# Shaping a Minibinder for a TetR/AcrR Family Regulator

The starting design is a helical minibinder of 67 residues, and the prediction cannot settle where it sits on its target, a TetR/AcrR family transcriptional regulator from Streptomyces. Every structure and outcome here comes from computation rather than measurement.

Target sequence: MTRGFTRRRIKQTALKLFRDQGYDKTSLREIAEHLDVTKAAVYYHFKTKEGILAELFDEHLEPVEDVIAWAEGQLPGLSTRQEALRRYEAALSHAAPLLAILQENHGVLRDLAVGAAYRDLWTRALTLFRDPEADLAGQLRSITALVAVHAAPRALEDAKGSVEDKRRAALAVGLDLLTSADSGDRPTSSTTSMDTGSSDPPHRSAPVPALEMRDAPPHRA

Starting binder: MSIKEKIEENKRLREIIKAILKYLAKIAETSSDPREKKAARFLYYNFYLIYYYLKKQEKKDEKKAKK

Structure prediction before any mutation:
Amino acid sequence: MTRGFTRRRIKQTALKLFRDQGYDKTSLREIAEHLDVTKAAVYYHFKTKEGILAELFDEHLEPVEDVIAWAEGQLPGLSTRQEALRRYEAALSHAAPLLAILQENHGVLRDLAVGAAYRDLWTRALTLFRDPEADLAGQLRSITALVAVHAAPRALEDAKGSVEDKRRAALAVGLDLLTSADSGDRPTSSTTSMDTGSSDPPHRSAPVPALEMRDAPPHRA
Amino acid sequence: MSIKEKIEENKRLREIIKAILKYLAKIAETSSDPREKKAARFLYYNFYLIYYYLKKQEKKDEKKAKK
Repeated sequence: MTRGFTRRRIKQTALKLFRDQGYDKTSLREIAEHLDVTKAAVYYHFKTKEGILAELFDEHLEPVEDVIAWAEGQLPGLSTRQEALRRYEAALSHAAPLLAILQENHGVLRDLAVGAAYRDLWTRALTLFRDPEADLAGQLRSITALVAVHAAPRALEDAKGSVEDKRRAALAVGLDLLTSADSGDRPTSSTTSMDTGSSDPPHRSAPVPALEMRDAPPHRA
Repeated sequence: MSIKEKIEENKRLREIIKAILKYLAKIAETSSDPREKKAARFLYYNFYLIYYYLKKQEKKDEKKAKK
């Protein structure tokens, strides 16, 4: 019972430091200092900060894993995707502090086990929502629904409204997009340029911008 | 839809995502607002994972089309 109290305090402190100053800039010594314990006391529980992050990942992302696994066991279809999106949004709310760390430190974490696990979650989520047999607009709507739920609360951080209002709005938009993707219904909106394909850019030869291009870890974004 | 058509649609989608990534990278690099830069980096990673997934799917489908 009390055996996990110090381990829990280490994880809570590490989570805060990873968020506030970055994963790469946080050390086991610094965690110990914030707890007013020796580095050896922290080291007794966790040999590395990667070990701390792995436990935080398991704890915070378990609800997300559960939703994805549940959805993978269901019959495919709109109602399954809608229910999956509702559950996914709720699970993301629980996981939000860790997701921020993973996303803001992705260059450093990319080649670590937690980075691979996070990519797996994204890949499985995309597979649930994207129908590769749908037309381009339908696929884009489904992808946008997932991104809206994932990103909108943080992207709207400075907008008026509570976190709950932003989550609710993101979910409502996401559900509308899923419905439109399934029906093939295409609104006669003025947003035509998004459907014309590539605009400017680095054409087919170059993949993604420099933030993505690298060969060897560690990488600082 | 034929395998060739799926590959072509996947390429078009990947190019749309790539354009979004380039735009977000520009904001992350050039914005004077620290919160805007942070939001752009956050969104970039989300879209980067989509781009990576689409690229992997394209390679799998191209292998199928060679048969």

Each round mutates the reference, meaning the best binder so far, and is judged against it.

## Round 1: Y48L

What is the predicted net effect on binding when the starting design takes on Y48L? A net gain, making this the reference. The binder now has a definite placement, with L48 on its second helix grazing target M213 and D215. Such light contact does not explain the improvement by itself.

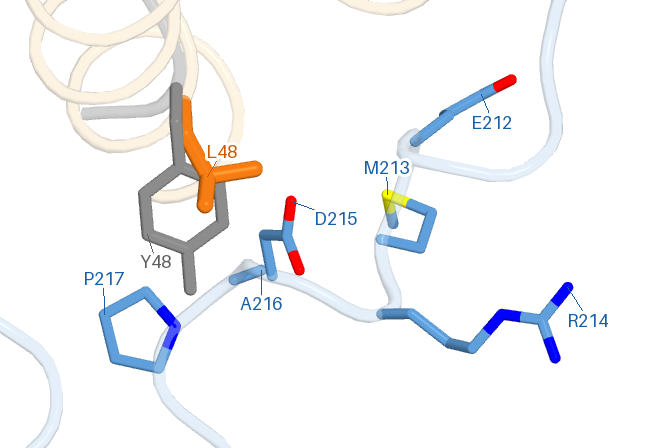
Y48L beside target residues E212 to P217, with the old side chain in gray, the new one in orange and the target's residues in blue. Throughout, dashed lines are the polar contacts of just the one model drawn; some don't hold up in repeat predictions, and the text doesn't count them.

## Round 2: L54Y

Does L54Y damage the modelled interface? Yes, binding is expected to suffer, so L54 stays. The leucine rests against target R130, whereas the tyrosine variant cannot be placed reliably. A larger, more rigid side chain may not fit here.

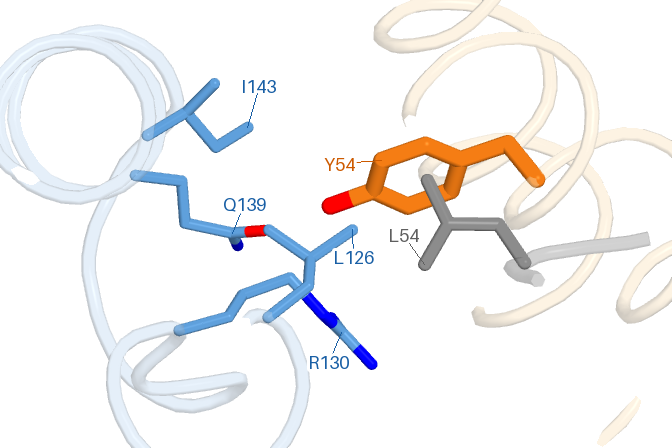
L54Y with target L126, R130, Q139 and I143.

## Round 3: Y45F/L49F

Is predicted binding lower or higher after Y45F/L49F? Neither; it is essentially the same, and the reference stands. Binder F49 keeps the leucine's contacts with target R119 and W122 and adds T123 and L126. However, where Y45 meets target Q103, H106, Y118 and P217, F45 only brushes H106. Binder N46 and I50 also leave target W122, and N46 loses its hydrogen bond to target H150. Gains and losses may cancel.

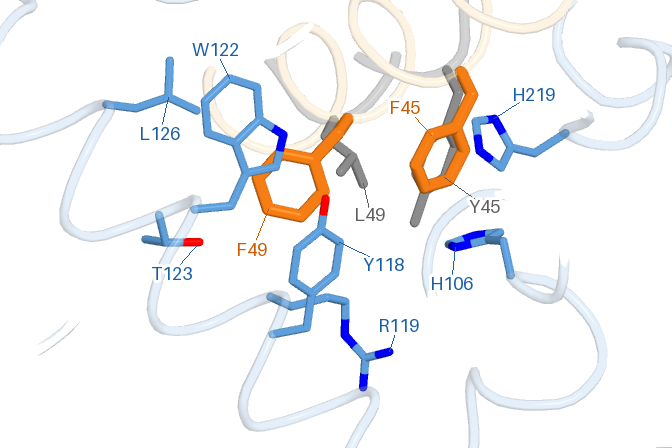
Y45F/L49F with target H106, Y118, R119, W122, T123 and L126.

## Round 4: E9V/F42T/Y45F

What is the computed effect of E9V/F42T/Y45F on binding? Positive, and strongly so; this becomes the reference. V9, on the first helix, gives up the glutamate's hydrogen bond to the backbone of target L136 but offers that leucine a nonpolar neighbor. As the binder repositions, T42 keeps target A155 while shedding the phenylalanine's contacts with E104 and R154, and F45 lies against target L109 and Y118. No single mutation can take the credit.

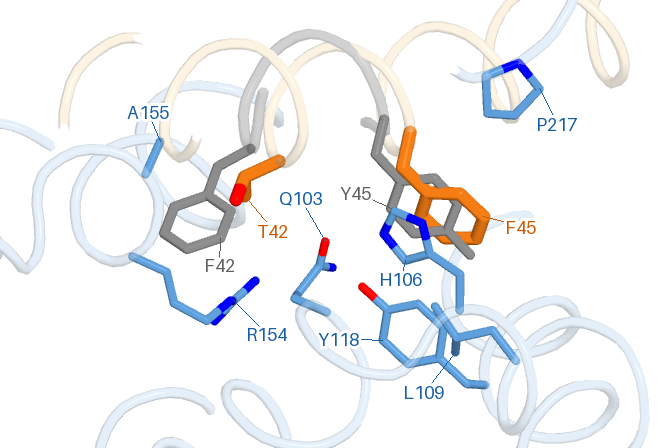
F42T and Y45F with target Q103, H106, L109, Y118, R154 and A155.

## Round 5: A39L

What is the net effect of adding A39L to the reference? A net loss in predicted binding, so A39 stays. Either side chain touches target A155, but with leucine, binder T42 and L43 lose that residue and I16 loses target L140. The extra bulk may wedge the surfaces apart, outweighing a new hydrogen bond from binder Y44 to the backbone of target P209.

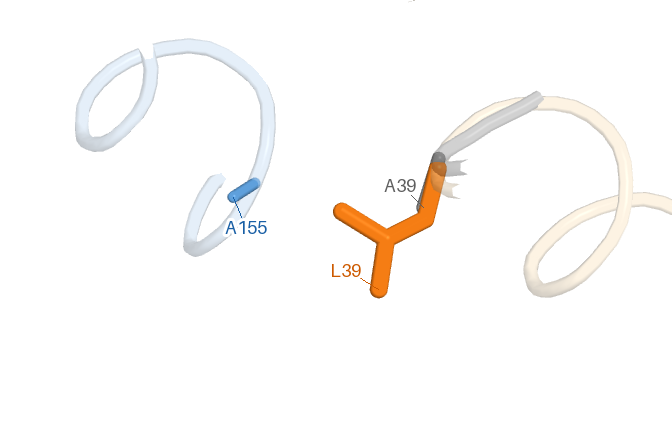
A39L beside target A155, with the old binder laid onto the new pose.

## Round 6: K6D/T42V/Q57E

Would K6D/T42V/Q57E harm the interface? Yes, predicted binding suffers, and the mutations are dropped. Binder K6 forms a salt bridge with target E133, which the negatively charged D6 cannot replace. The binder moves: V42 adds target A151 and R154, but L43 and L54 lose target A155 and R130, respectively. Position 57 only skims target R130 either way. The charge reversal is a plausible cause, though it is not isolated.

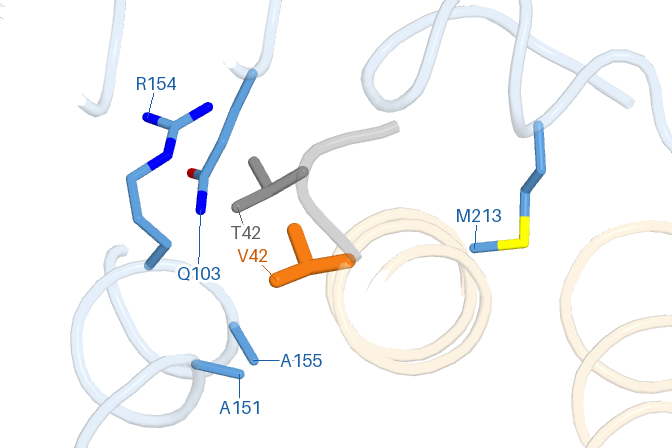
T42V with target Q103, A151, R154, A155 and M213.

## Round 7: F45W

Is modelled binding lower or higher after F45W? Essentially the same, so F45 remains. The larger ring trades target L109 and Y118 for H106 as the binder shifts, and binder N46 leaves target W122. The position appears to accept different aromatic rings.

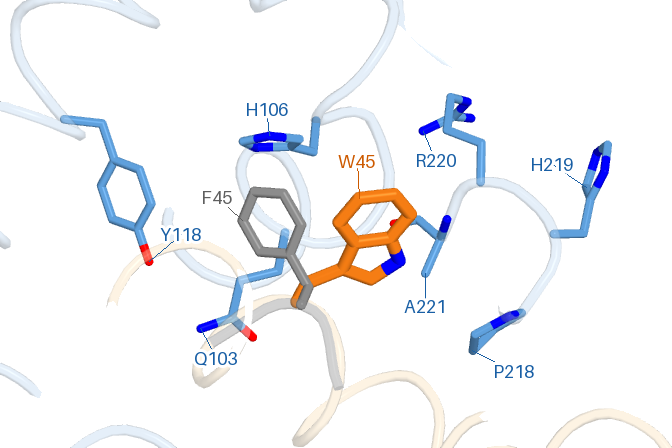
F45W with target Q103, H106, Y118 and P218 to A221.

## Round 8: V9A/L13V/E29M

What does V9A/L13V/E29M do to predicted binding? The effect is sharply negative, and the reference is kept. In the reference, V9 and L13 both cover target L136, L13 also reaches target L140 and I143, and E29 has no lasting partner. The variant has no dependable placement at all. Shrinking the side chains over this hydrophobic patch may be responsible, although E29M cannot be excluded.

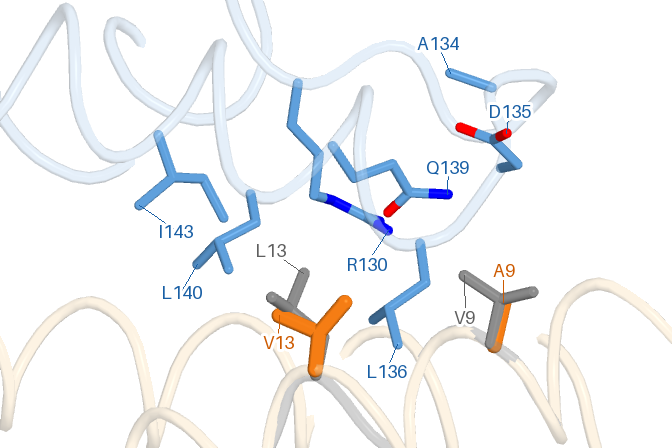
V9A and L13V with target L136, Q139, L140 and I143, the variant laid onto the earlier design's pose.

## Round 9: F47W/L49F

What is the net result when the reference acquires F47W/L49F? A gain in computed binding, and both mutations carry forward. Where F47 meets only target V147, W47 spreads across I143, T144 and V147. Binder F49 again extends from target R119 and W122 to T123 and L126. The binder resettles, exchanging some contacts elsewhere. Both larger side chains probably bury more of the target's helical surface, but their shares cannot be separated.

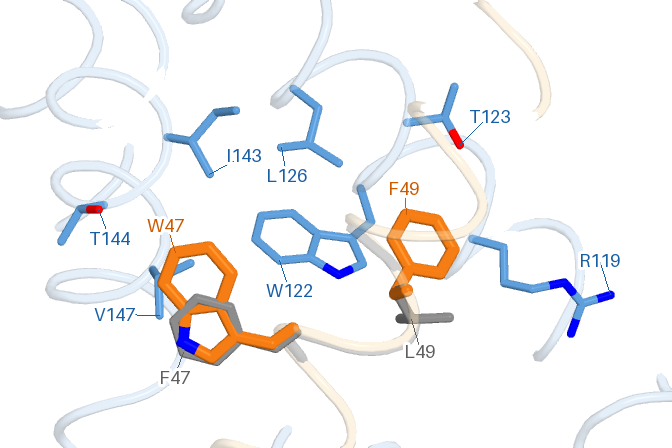
F47W/L49F with target R119, W122, T123, L126, I143, T144 and V147, the old binder laid onto the new pose.

## Round 10: L13A/L48I

Does L13A/L48I weaken the interface? Yes, binding is predicted to fall, so both leucines stay. Binder L13 nestles among target L136, Q139 and L140, while alanine scarcely reaches them. Position 48 loses only a faint touch on target V208. As in round 8, the shortened residue 13 is the likelier cause.

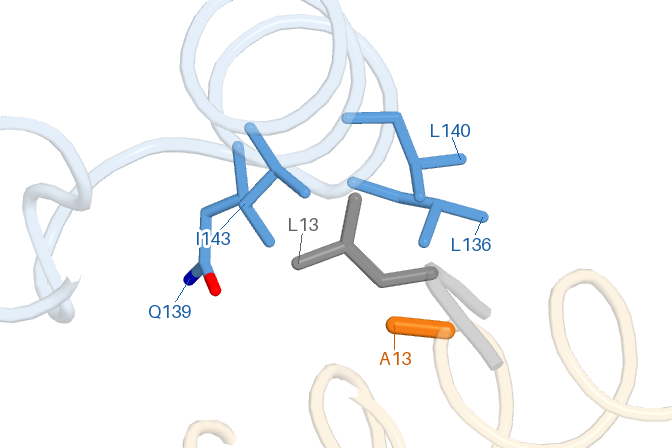
L13A with target L136, Q139, L140 and I143.

## Round 11: W47N

Is expected binding lower or higher after W47N? Much lower, and W47 is retained. The small, polar asparagine keeps none of the tryptophan's hold on target I143, T144 and V147. The binder also moves, and its F49 slips off target T123 and L126. This lone mutation suggests that the broad ring anchors the second helix.

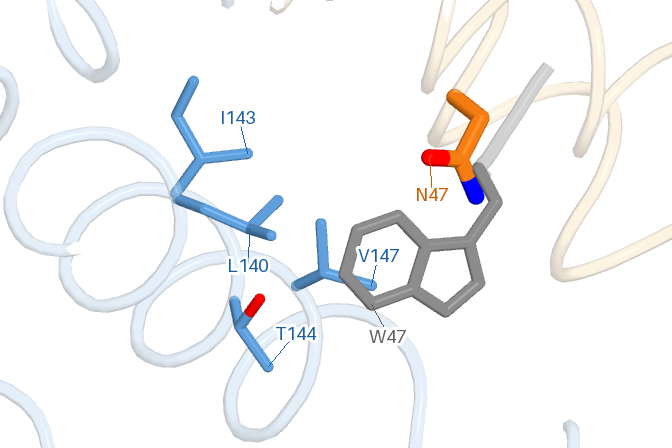
W47N with target L140, I143, T144 and V147.

## Round 12: L21I/A25N

What is the predicted effect of L21I/A25N on binding? Neutral, leaving the reference unchanged. Binder L21 and A25 only graze target V208 and L211, respectively, and their replacements make no consistent contact. There seems to be little to lose at this edge.

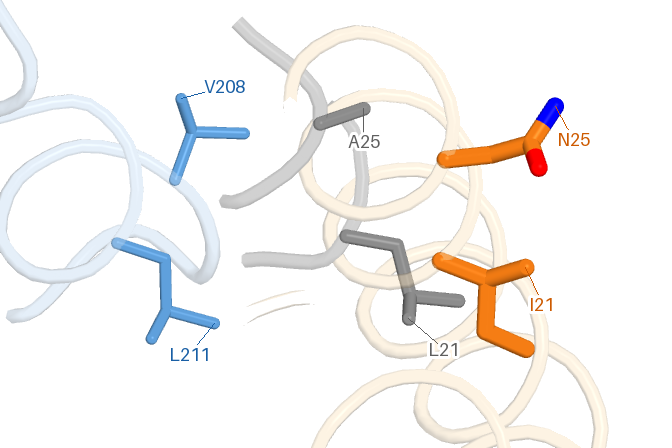
L21I/A25N with target V208 and L211.

## Round 13: I50V

What net change does I50V bring? A gain in modelled binding, giving a new reference. The shorter valine keeps target L126 and I143 but releases W122, which binder N46 regains as the pose adjusts. Trimming one carbon may let the helix seat more comfortably.

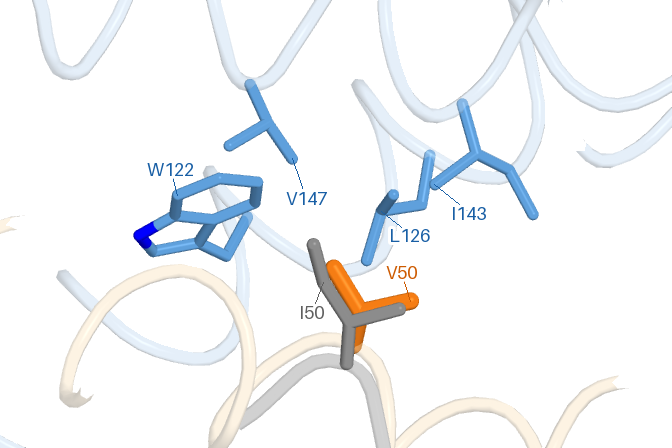
I50V with target W122, L126, I143 and V147.

## Round 14: M1Y/Y51V/K56W

Is M1Y/Y51V/K56W damaging to the interface? Yes, computed binding declines, and none of the mutations is kept. Y1 preserves a backbone hydrogen bond to target E133 and adds D135, and W56 finds target T123, but V51 loses target V208. In the altered pose, binder Y53 loses its hydrogen bond to target T127, while Y44 and L54 part from target L211 and R130. The added contacts apparently do not repay these losses.

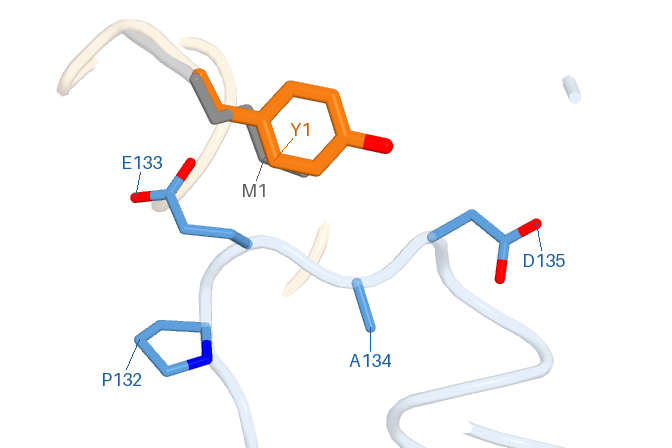
M1Y with target P132, E133, A134 and D135.

## Round 15: E8P/K38D/F45I

Does predicted binding come out lower or higher with E8P/K38D/F45I? Lower, so the reference holds. Binder K38, although close to the target's positive R154, forms salt bridges with target E157 and D158, and aspartate forfeits them. Position 8 has no regular target contact, but proline could disturb the first helix. I45 still meets target H106 and adds Q103. Either the charge reversal or the proline could explain the loss.

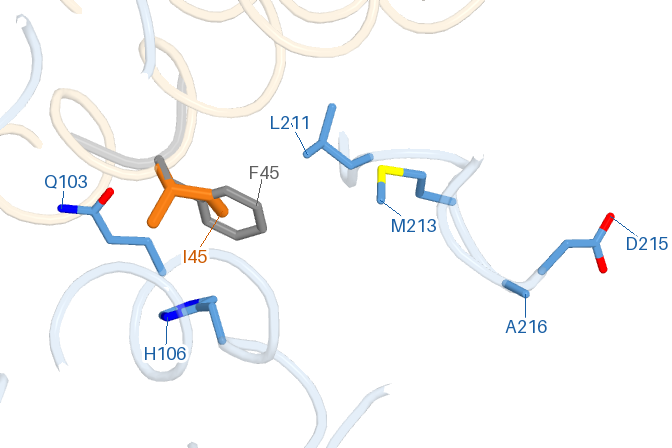
F45I with target Q103, H106, L211, M213, D215 and A216.

## Round 16: R41K

What is the expected effect of R41K on binding? Neutral, and R41 stays. The arginine leans on target M213, whereas lysine keeps the positive charge and just brushes target L211. The M213 contact appears dispensable.

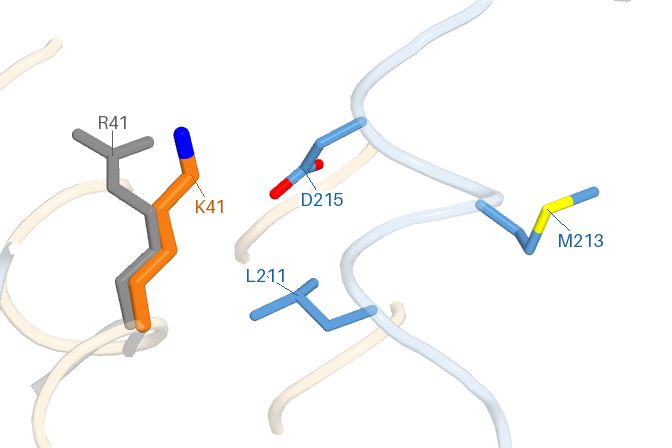
R41K with target L211, M213 and D215.

## The resulting design

The best design overall is the reference from round 13, carrying E9V/F42T/Y45F/F47W/Y48L/L49F/I50V. It is predicted to bind far better than the start, and its interface is modelled with confidence.

Final binder: MSIKEKIEVNKRLREIIKAILKYLAKIAETSSDPREKKAARTLYFNWLFVYYYLKKQEKKDEKKAKK

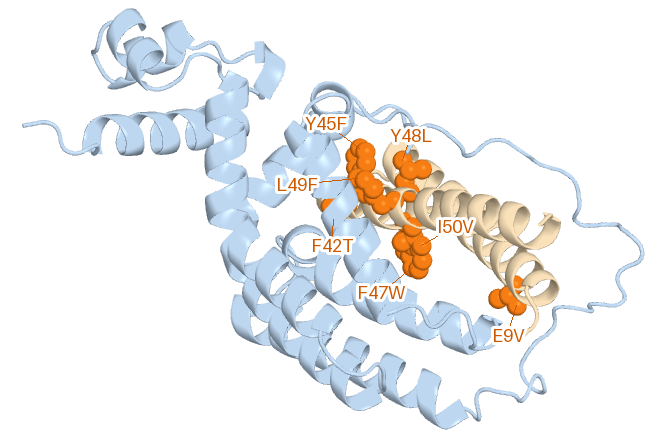
The whole final complex, with the target in pale blue, the binder in pale orange and the side chains that differ from the start as orange spheres.

## What this target wants from a binder

The predictions favor a hydrophobic center on the binder's second helix. The clearest case is a large aromatic at 47, lying over target I143, T144 and V147. Beside it, they favor a compact valine at 50 against target L126 and I143, and leucine over tyrosine at 48 and 54. Phenylalanine at 49, against target R119 and W122, and threonine at 42, against target R154 and A155, are supported only in combination with other mutations. Position 45 tolerates phenylalanine or tryptophan.

Grouped mutations also point to aliphatic side chains on the first helix, with V9 and L13 covering the target patch around L136 and L140. They likewise point to positive charges at binder 6, facing target E133, and at 38, facing target E157 and D158.

The predictions argue against a small polar residue at 47 and extra bulk at 39 or 54. With less certainty, they also disfavor shortening residue 13, placing acids at 6 or 38, and putting proline in the first helix.